Designing a minibinder against a bacterial plasmid stabilization system protein

Target sequence: MGERRVRWTETARRDLDAIVNSIAEDSVENALAVLERLRERAESLQVAAGRGRVVPELRGLDVLQYREVIEQPWRIVYRIEADHVLVMAVRDGRRELRSLLLERLVRS

Starting binder: MVKVKKIYDPDGEIRRLIIENGDNLLVLVRLSDDLFFVGIGKKFRTVDEEEFKKEMSKALDIVKEAYENGDIDLEEEYLEEQ

This is the structural model for those sequences.
């Protein structure tokens, strides 16, 4: 079977909370639409999870297990596990990502 | 008038329930088997499946009461299979 379920870390869920609450200040309808776009993009990883590129900020540090797909302006950062895809972060692509990922995903 | 929108996935399970009564808004969303949201007004948070089921049960009681009182504007929609 070539499919993997998509699961979300607690940290990634907090990222979604922040995104939806920021947008909902102006429009709950738009917030729900963005959530659905993010879910659809992440769920597409159920098939061909390797299609996302290695996170460039981490590839430069020889950390190769994290990949990303884009739902502008957000970067969906994930790791491929044996039986599922684990979404690790959802971040605005215009913001500094390297130090955040190092703190959350590679070191503490 | 209590406005209610129910959106069902193709299997007939409720995927979204939106209840609006004046300025009061309650939103329940099952985005996936792993991702559930509850919104009250403009404040949203993820919840686990157990909490989502509890909140859904409470919300459906609200819908039932509004329906029985004739104080409901109900819209239902089925999502297409992908």
């Amino acid at each position: 079977m070539g499919e993997r379920r998509v699961r979300w870390t607690e940290t990634a869920r907090r990222d979604l909370d922040a995104i939806v609450n920021s947008i909902a200040e102006d429009s709950v309808e738009n917030a729900l639409a963005v959530l659905e776009r993010l879910r659809e993009r992440a769920e597409s990883l159920q098939v061909a999870a390797g299609r996302g590129r290695v996170v460039p900020e981490l590839r430069g540090l020889d950390v190769l297990q994290y990949r990303e797909v884009i739902e502008q302006p957000w970067r969906i950062v994930y790791r491929i596990e044996a039986d599922h895809v684990l979404v690790m972060a959802v971040r605005d692509g215009r913001r500094e990502l390297r130090s955040l990922l190092l703190e959350r995903l590679v070191r503490s | 008038m209590v406005k209610v929108k129910k959106i069902y996935d193709p299997d007939g399970e409720i995927r979204r329930l939106i209840i609006e009564n004046g300025d009061n808004l309650l939103v329940l969303v099952r985005l996936s088997d792993d991702l559930f949201f509850v919104g009250i007004g403009k404040k949203f948070r993820t919840v686990d499946e157990e909490e989502f089921k509890k909140e859904m049960s409470k919300a459906l009681d609200i819908v039932k009461e509004a329906y029985e009182n004739g104080d409901i504007d109900l819209e239902e929609e089925y999502l297409e299979e992908q």

Every structure and every change in binding we discuss is a computed prediction, not a measurement.

1. We begin with three substitutions in the binder, proline in place of Val29, glutamate in place of Leu31 and glutamate in place of Phe44: predicted binding worsens sharply. In the baseline, our best design so far, Phe44 lies against the target's Val20, Ala24, Val28 and Leu32, while Leu31 meets its Leu35 and Arg39. The variant cannot be placed with confidence. Charges on a greasy surface and a proline within a strand are all plausible culprits.

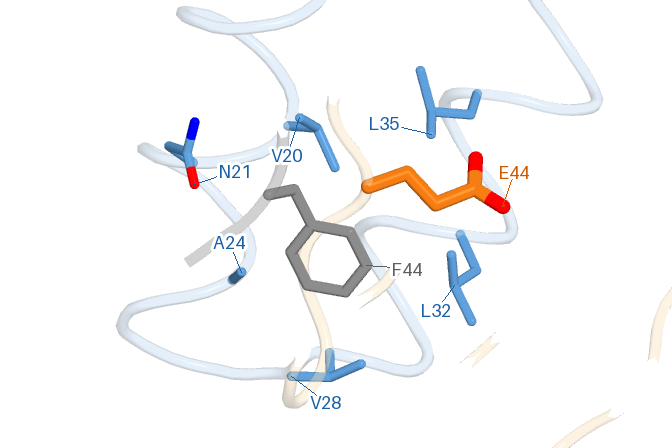
Glutamate in place of Phe44, laid onto the earlier pose near target Val20, Ala24, Val28 and Leu32, with the old side chain gray, the new one orange and target residues blue. The close-ups each come from a single predicted structure, whose polar contacts are dashed; the text counts only contacts that most of the models share.

2. Tryptophan in place of the binder's Gly41 is predicted to weaken binding greatly. This loop glycine only grazes target Val28, and tryptophan finds no lasting partner. Meanwhile, binder Lys42 stops packing against target Ala24 and Glu25, and binder Arg15 loses its salt bridge to Glu36. The loop may need glycine's small size or backbone freedom.

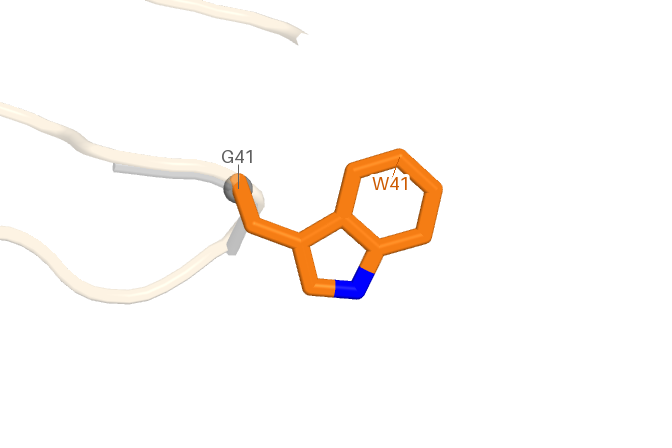
Tryptophan in place of Gly41, with no target residue near enough to draw.

3. Along that loop and the next strand, we have leucine in place of Gly41, phenylalanine in place of Lys42 and leucine in place of Phe44, which together severely weaken computed binding. No reliable pose emerges. The variant gives up the glycine, the lysine's hydrogen bond to the backbone of target Glu25, and the broad ring at 44, and we cannot separate their costs.

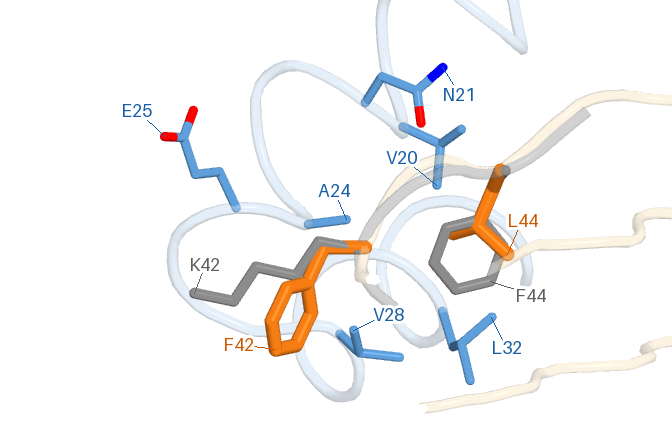
Leucine in place of Phe44 and phenylalanine in place of Lys42, near target Val20, Ala24, Glu25, Val28 and Leu32.

4. Now phenylalanine in place of Asp34 on the binder: predicted binding falls below the baseline. From its loop, the aspartate forms a salt bridge with target Arg13 and hydrogen-bonds to the backbone of Trp8. Phenylalanine merely rests against the target's Arg5 and Arg7. Among so many arginines, an acid seems more useful than a ring.

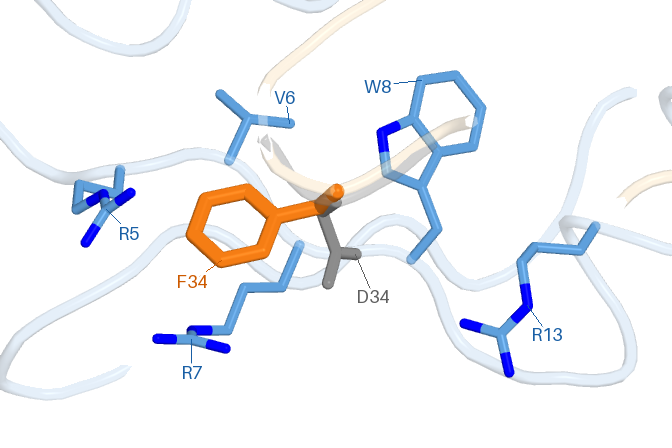
Phenylalanine in place of Asp34, near target Arg5, Arg7, Trp8 and Arg13.

5. The variant with phenylalanine in place of the binder's Leu31 is expected to bind better. From this loop position, leucine reaches the target's Leu35 and Arg39; phenylalanine keeps both and adds Trp8, Leu16 and Leu38. The larger ring probably fills a hydrophobic hollow more completely, outweighing a few contacts lost nearby. This becomes our baseline.

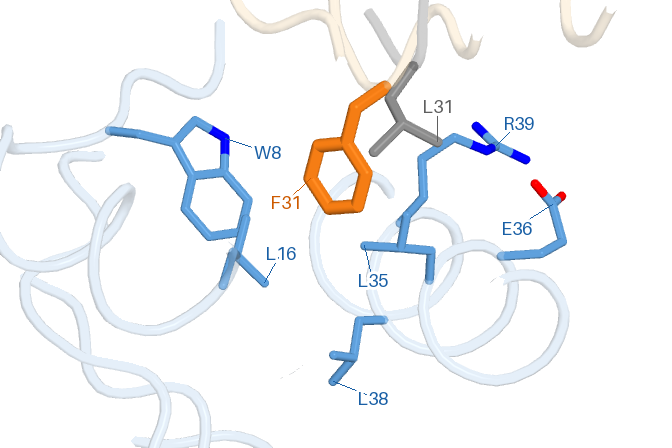
Phenylalanine in place of Leu31, among target Trp8, Leu16, Leu35, Leu38 and Arg39.

6. Next comes arginine in place of the binder's Lys42, and predicted binding holds. Lysine hydrogen-bonds to the backbone of target Glu25, whereas arginine reaches the backbones of Ala24, Glu25 and Asp26. Exposed carbonyls at a helix end suit either positive side chain, and the extra bonds bring no evident gain. We keep the baseline.

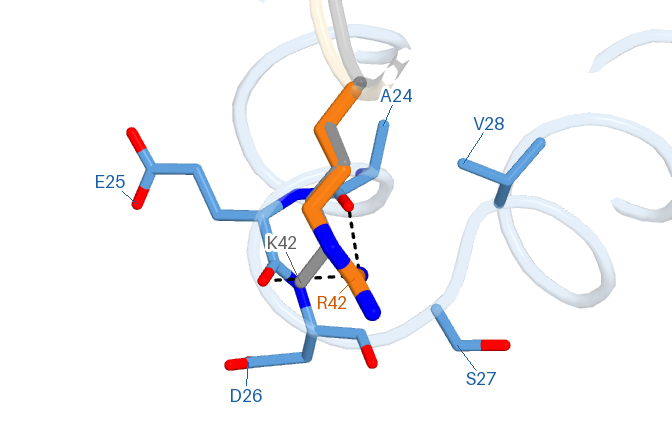
Arginine in place of Lys42, beside target Ala24, Glu25 and Asp26.

7. In our calculations, valine in place of Arg15, aspartate in place of Leu35 and tyrosine in place of Phe37 weaken binding drastically. These binder strand positions trade one set of contacts for another. Valine forfeits the salt bridge to target Glu36. Aspartate pairs with target Arg13 but leaves Trp8, and binder Asp34 loses its own hold on Arg13. Tyrosine hydrogen-bonds to target Asp17 but leaves Val20. The new polar contacts apparently cannot repay the losses.

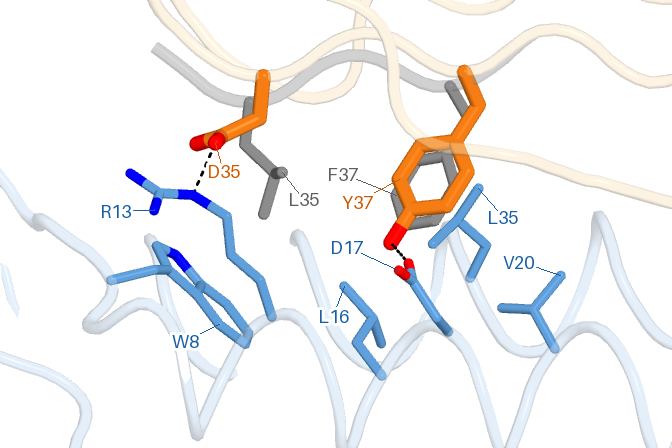
Tyrosine in place of Phe37 and aspartate in place of Leu35, near target Trp8, Arg13, Asp17 and Val20.

8. On the binder's second strand, tyrosine in place of Ile18 leaves predicted binding much as it is. Isoleucine packs against target Leu32, which tyrosine only brushes. That contact seems to contribute little, and we stay with isoleucine.

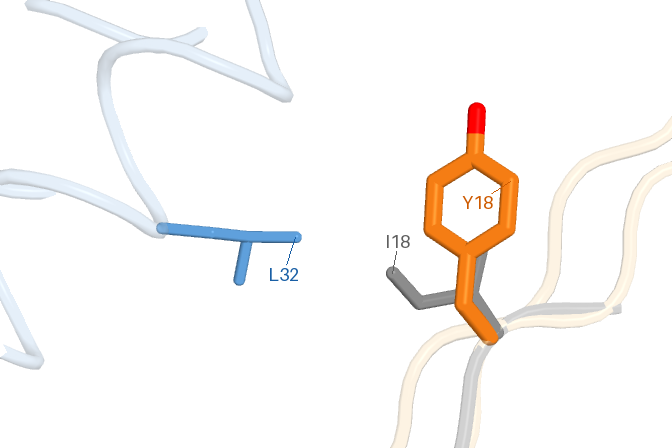
Tyrosine in place of Ile18, beside target Leu32.

9. Phenylalanine in place of Asp34, arginine in place of Leu35 and isoleucine in place of Arg45 on the binder: computed binding drops far below the baseline. The salt bridge to target Arg13 disappears, and the new arginine puts a positive charge beside that same residue while losing contact with Trp8. Position 45 had scarcely touched the target. Repulsion plausibly compounds the loss of the aspartate, though we never see the arginine alone.

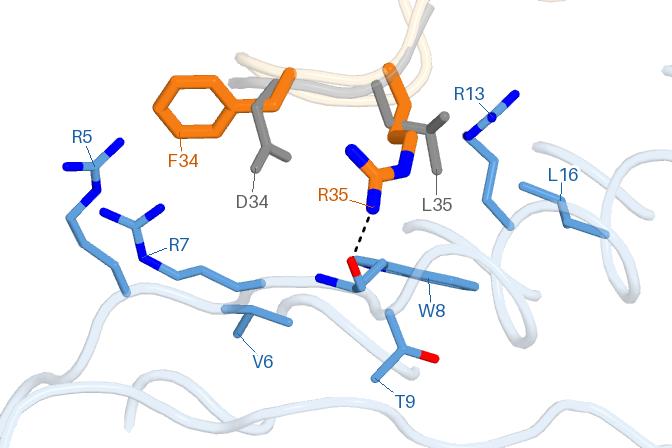
Arginine in place of Leu35 and phenylalanine in place of Asp34, near target Arg5, Trp8 and Arg13.

10. The variant with threonine in place of Arg30, glutamate in place of Ser32 and isoleucine in place of Phe37 is predicted to bind much worse. The first two binder positions go from marginal contact to none that persists. Isoleucine keeps target Leu35 but loses Leu16 and Val20, and binder Phe31 slips away from target Trp8 and Leu16. The hydrophobic core of the interface appears to loosen, although we cannot say which substitution is responsible.

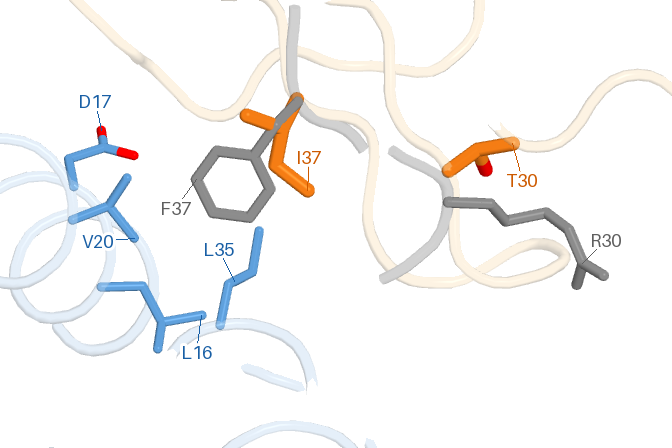
Isoleucine in place of Phe37 and threonine in place of Arg30, with target Leu16, Val20 and Leu35.

11. Here the substitution is phenylalanine in place of the binder's Leu35, and modelled binding stays level. The ring retains leucine's packing against target Trp8 and Arg13 and adds Leu16, but binder Phe31 loses touch with target Leu38. There seems to be room for a larger hydrophobic group, without a net reward. The baseline stands.

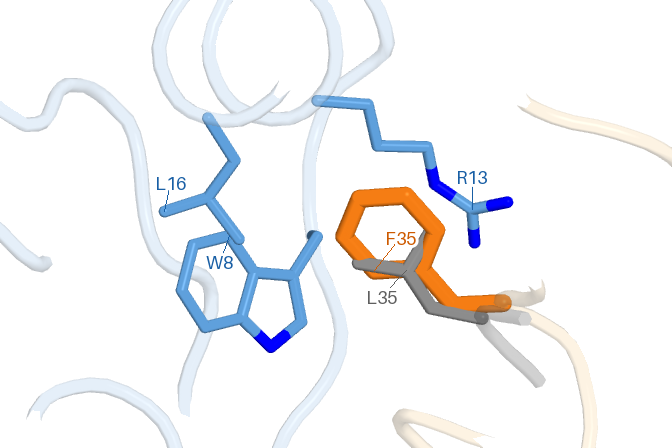
Phenylalanine in place of Leu35, against target Trp8, Arg13 and Leu16.

12. Our calculations predict a large loss of binding with tryptophan in place of Arg16, arginine in place of Val29 and arginine in place of Lys42. The binder's Arg16 had a salt bridge to target Glu36 and a hydrogen bond to the backbone of Leu32; tryptophan only packs. Arg29 picks up Glu36 but sits close to the target's positive Arg39, and binder Arg15 loses its bridge. Since arginine at 42 is neutral alone, suspicion falls on the other two.

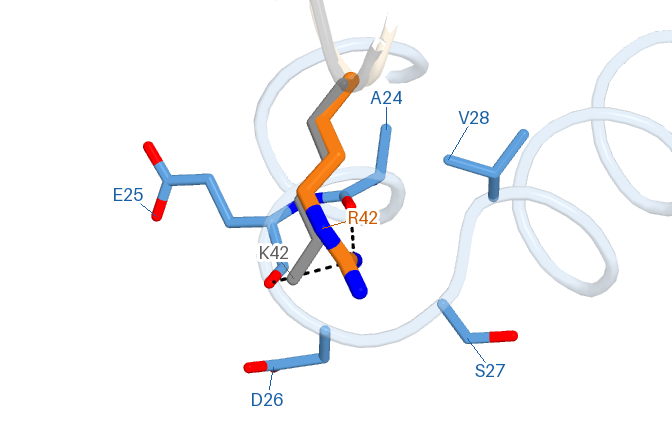
Arginine in place of Lys42, near target Ala24, Glu25 and Asp26.

13. Taken by itself, tryptophan in place of Arg16, on the binder's second strand, weakens predicted binding. It lies against target Leu32 and Glu36 but reproduces neither of arginine's polar bonds, which probably explains the cost. The drop is smaller than in the previous variant, suggesting that Arg29 added to the damage there.

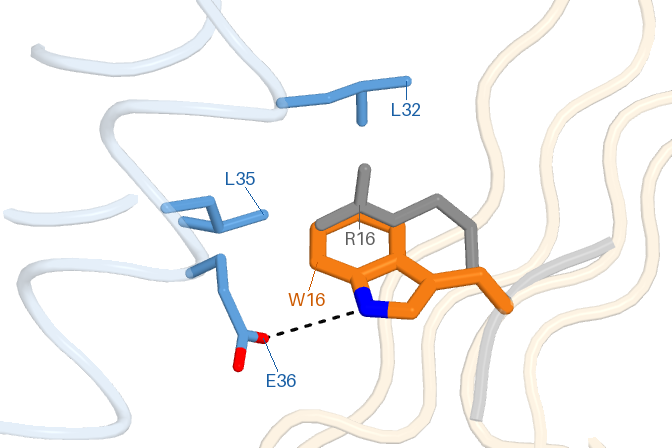
Tryptophan in place of Arg16, beside target Leu32 and Glu36.

14. Isoleucine in place of Leu35, arginine in place of Lys42 and glutamine in place of Thr46 on the binder: predicted binding rises above the baseline. Isoleucine preserves the packing against target Trp8 and Arg13, and arginine again bonds to three backbone positions. On the fifth strand, where threonine hardly reached Arg13, the longer glutamine packs against it and hydrogen-bonds to its backbone. Binder Asp34 does lose its salt bridge to Arg13. Glutamine is a tempting explanation, but no variant isolates it. We carry all three forward as the new baseline.

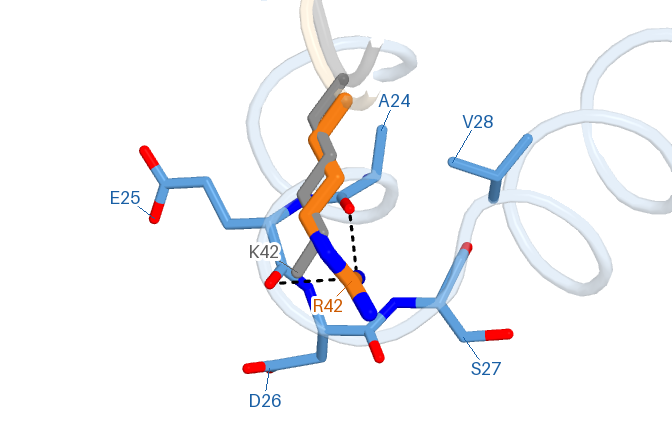
Arginine in place of Lys42, with target Ala24, Glu25, Asp26 and Val28.

15. On this baseline, the variant with tyrosine in place of the binder's Ile18 is expected to bind about as well. This time both side chains pack against target Leu32, so the position again looks tolerant. Isoleucine stays.

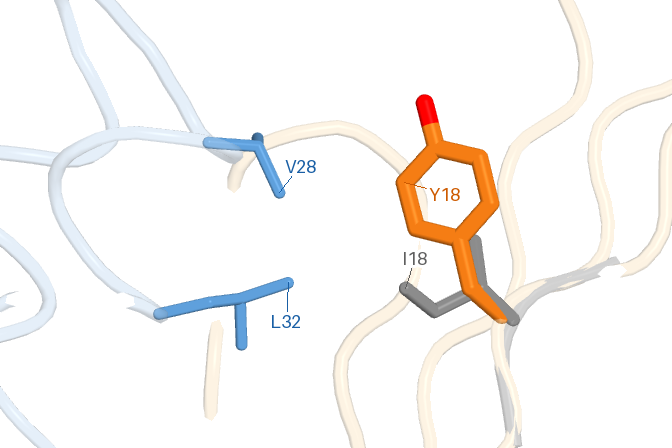
Tyrosine in place of Ile18, near target Val28 and Leu32.

16. We turn to leucine in place of the binder's Phe37, and computed binding holds. Phenylalanine packs against the target's Val20 and Leu35, while leucine only skims Asp17 and Val20. Binder Gln46, however, gains packing and a hydrogen bond with target Asp17, which may compensate. We retain phenylalanine, though the ring appears dispensable here.

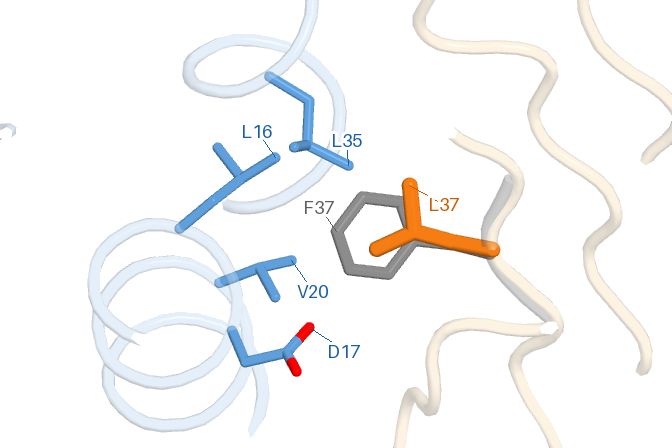
Leucine in place of Phe37, near target Asp17, Val20 and Leu35.

17. Glutamate in place of the binder's Leu79 is predicted to leave binding essentially unchanged. Near the chain's end, leucine has no stable contact with the target. Glutamate forms a salt bridge with target Arg39 but also approaches the negative Glu36, so attraction and repulsion may cancel. We do not adopt it.

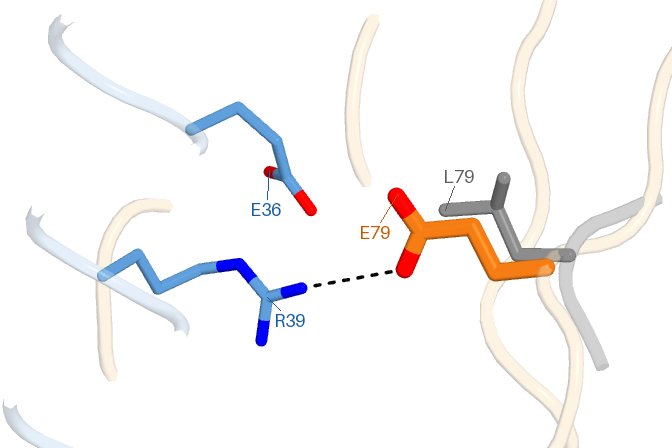
Glutamate in place of Leu79, near target Glu36 and Arg39.

18. In the binder, tryptophan in place of Arg15, valine in place of Arg42 and glutamine in place of Lys43 together weaken predicted binding. Tryptophan still packs against target Arg39 but has no salt bridge to Glu36. Valine touches target Ala24 and Val28 without arginine's hydrogen bonds, and position 43 remains barely in contact with Asn21. The lost polar bonds are the likely cause, in unknown shares.

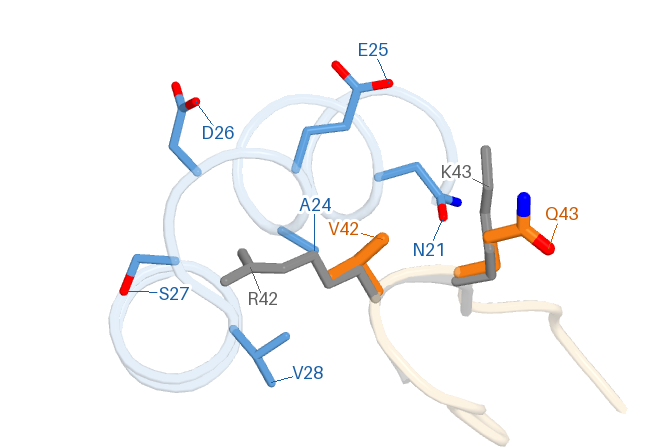
Valine in place of Arg42 and glutamine in place of Lys43, near target Asn21, Ala24, Glu25, Asp26 and Val28.

Our best design is therefore variant 14, which carries Phe31, Ile35, Arg42 and Gln46. It has a confidently modelled interface and is predicted to bind better than the starting binder.

Final binder: MVKVKKIYDPDGEIRRLIIENGDNLLVLVRFSDDIFFVGIGRKFRQVDEEEFKKEMSKALDIVKEAYENGDIDLEEEYLEEQ

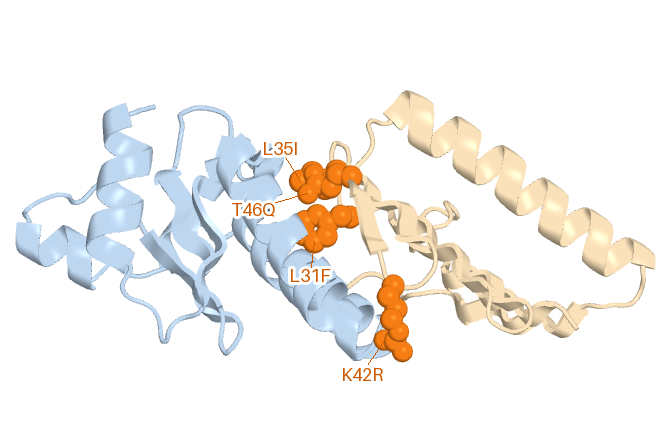
The final complex, with the target pale blue, the binder pale orange and the side chains that differ from the start as orange spheres.

So what does this target want? The predictions favor hydrophobic side chains laid along its helices. Phenylalanine at binder position 31 covers the target's Trp8, Leu16, Leu35, Leu38 and Arg39, and is the only substitution to help on its own. Binder Phe44 spans target Val20, Ala24, Val28 and Leu32, supported by Leu25 and Val27 of the binder. Positions 35 and 37 suit nonpolar residues, with some freedom in size.

Around that core, the predictions favor polar partners. Binder Arg15 pairs with target Glu36, and Arg16 bonds to the backbone of target Leu32. Binder Asp34 sits among the target's arginines, pairing with Arg5 in the final model. Lysine or arginine at 42 meets the backbone around target Glu25, and glutamine at 46 engages target Arg13.

The predictions argue against bulk at binder Gly41 and against swapping Arg16 or Asp34 for aromatic rings. Less certainly, because those substitutions came in groups, they also disfavor charges at binder positions 29, 31, 35 and 44.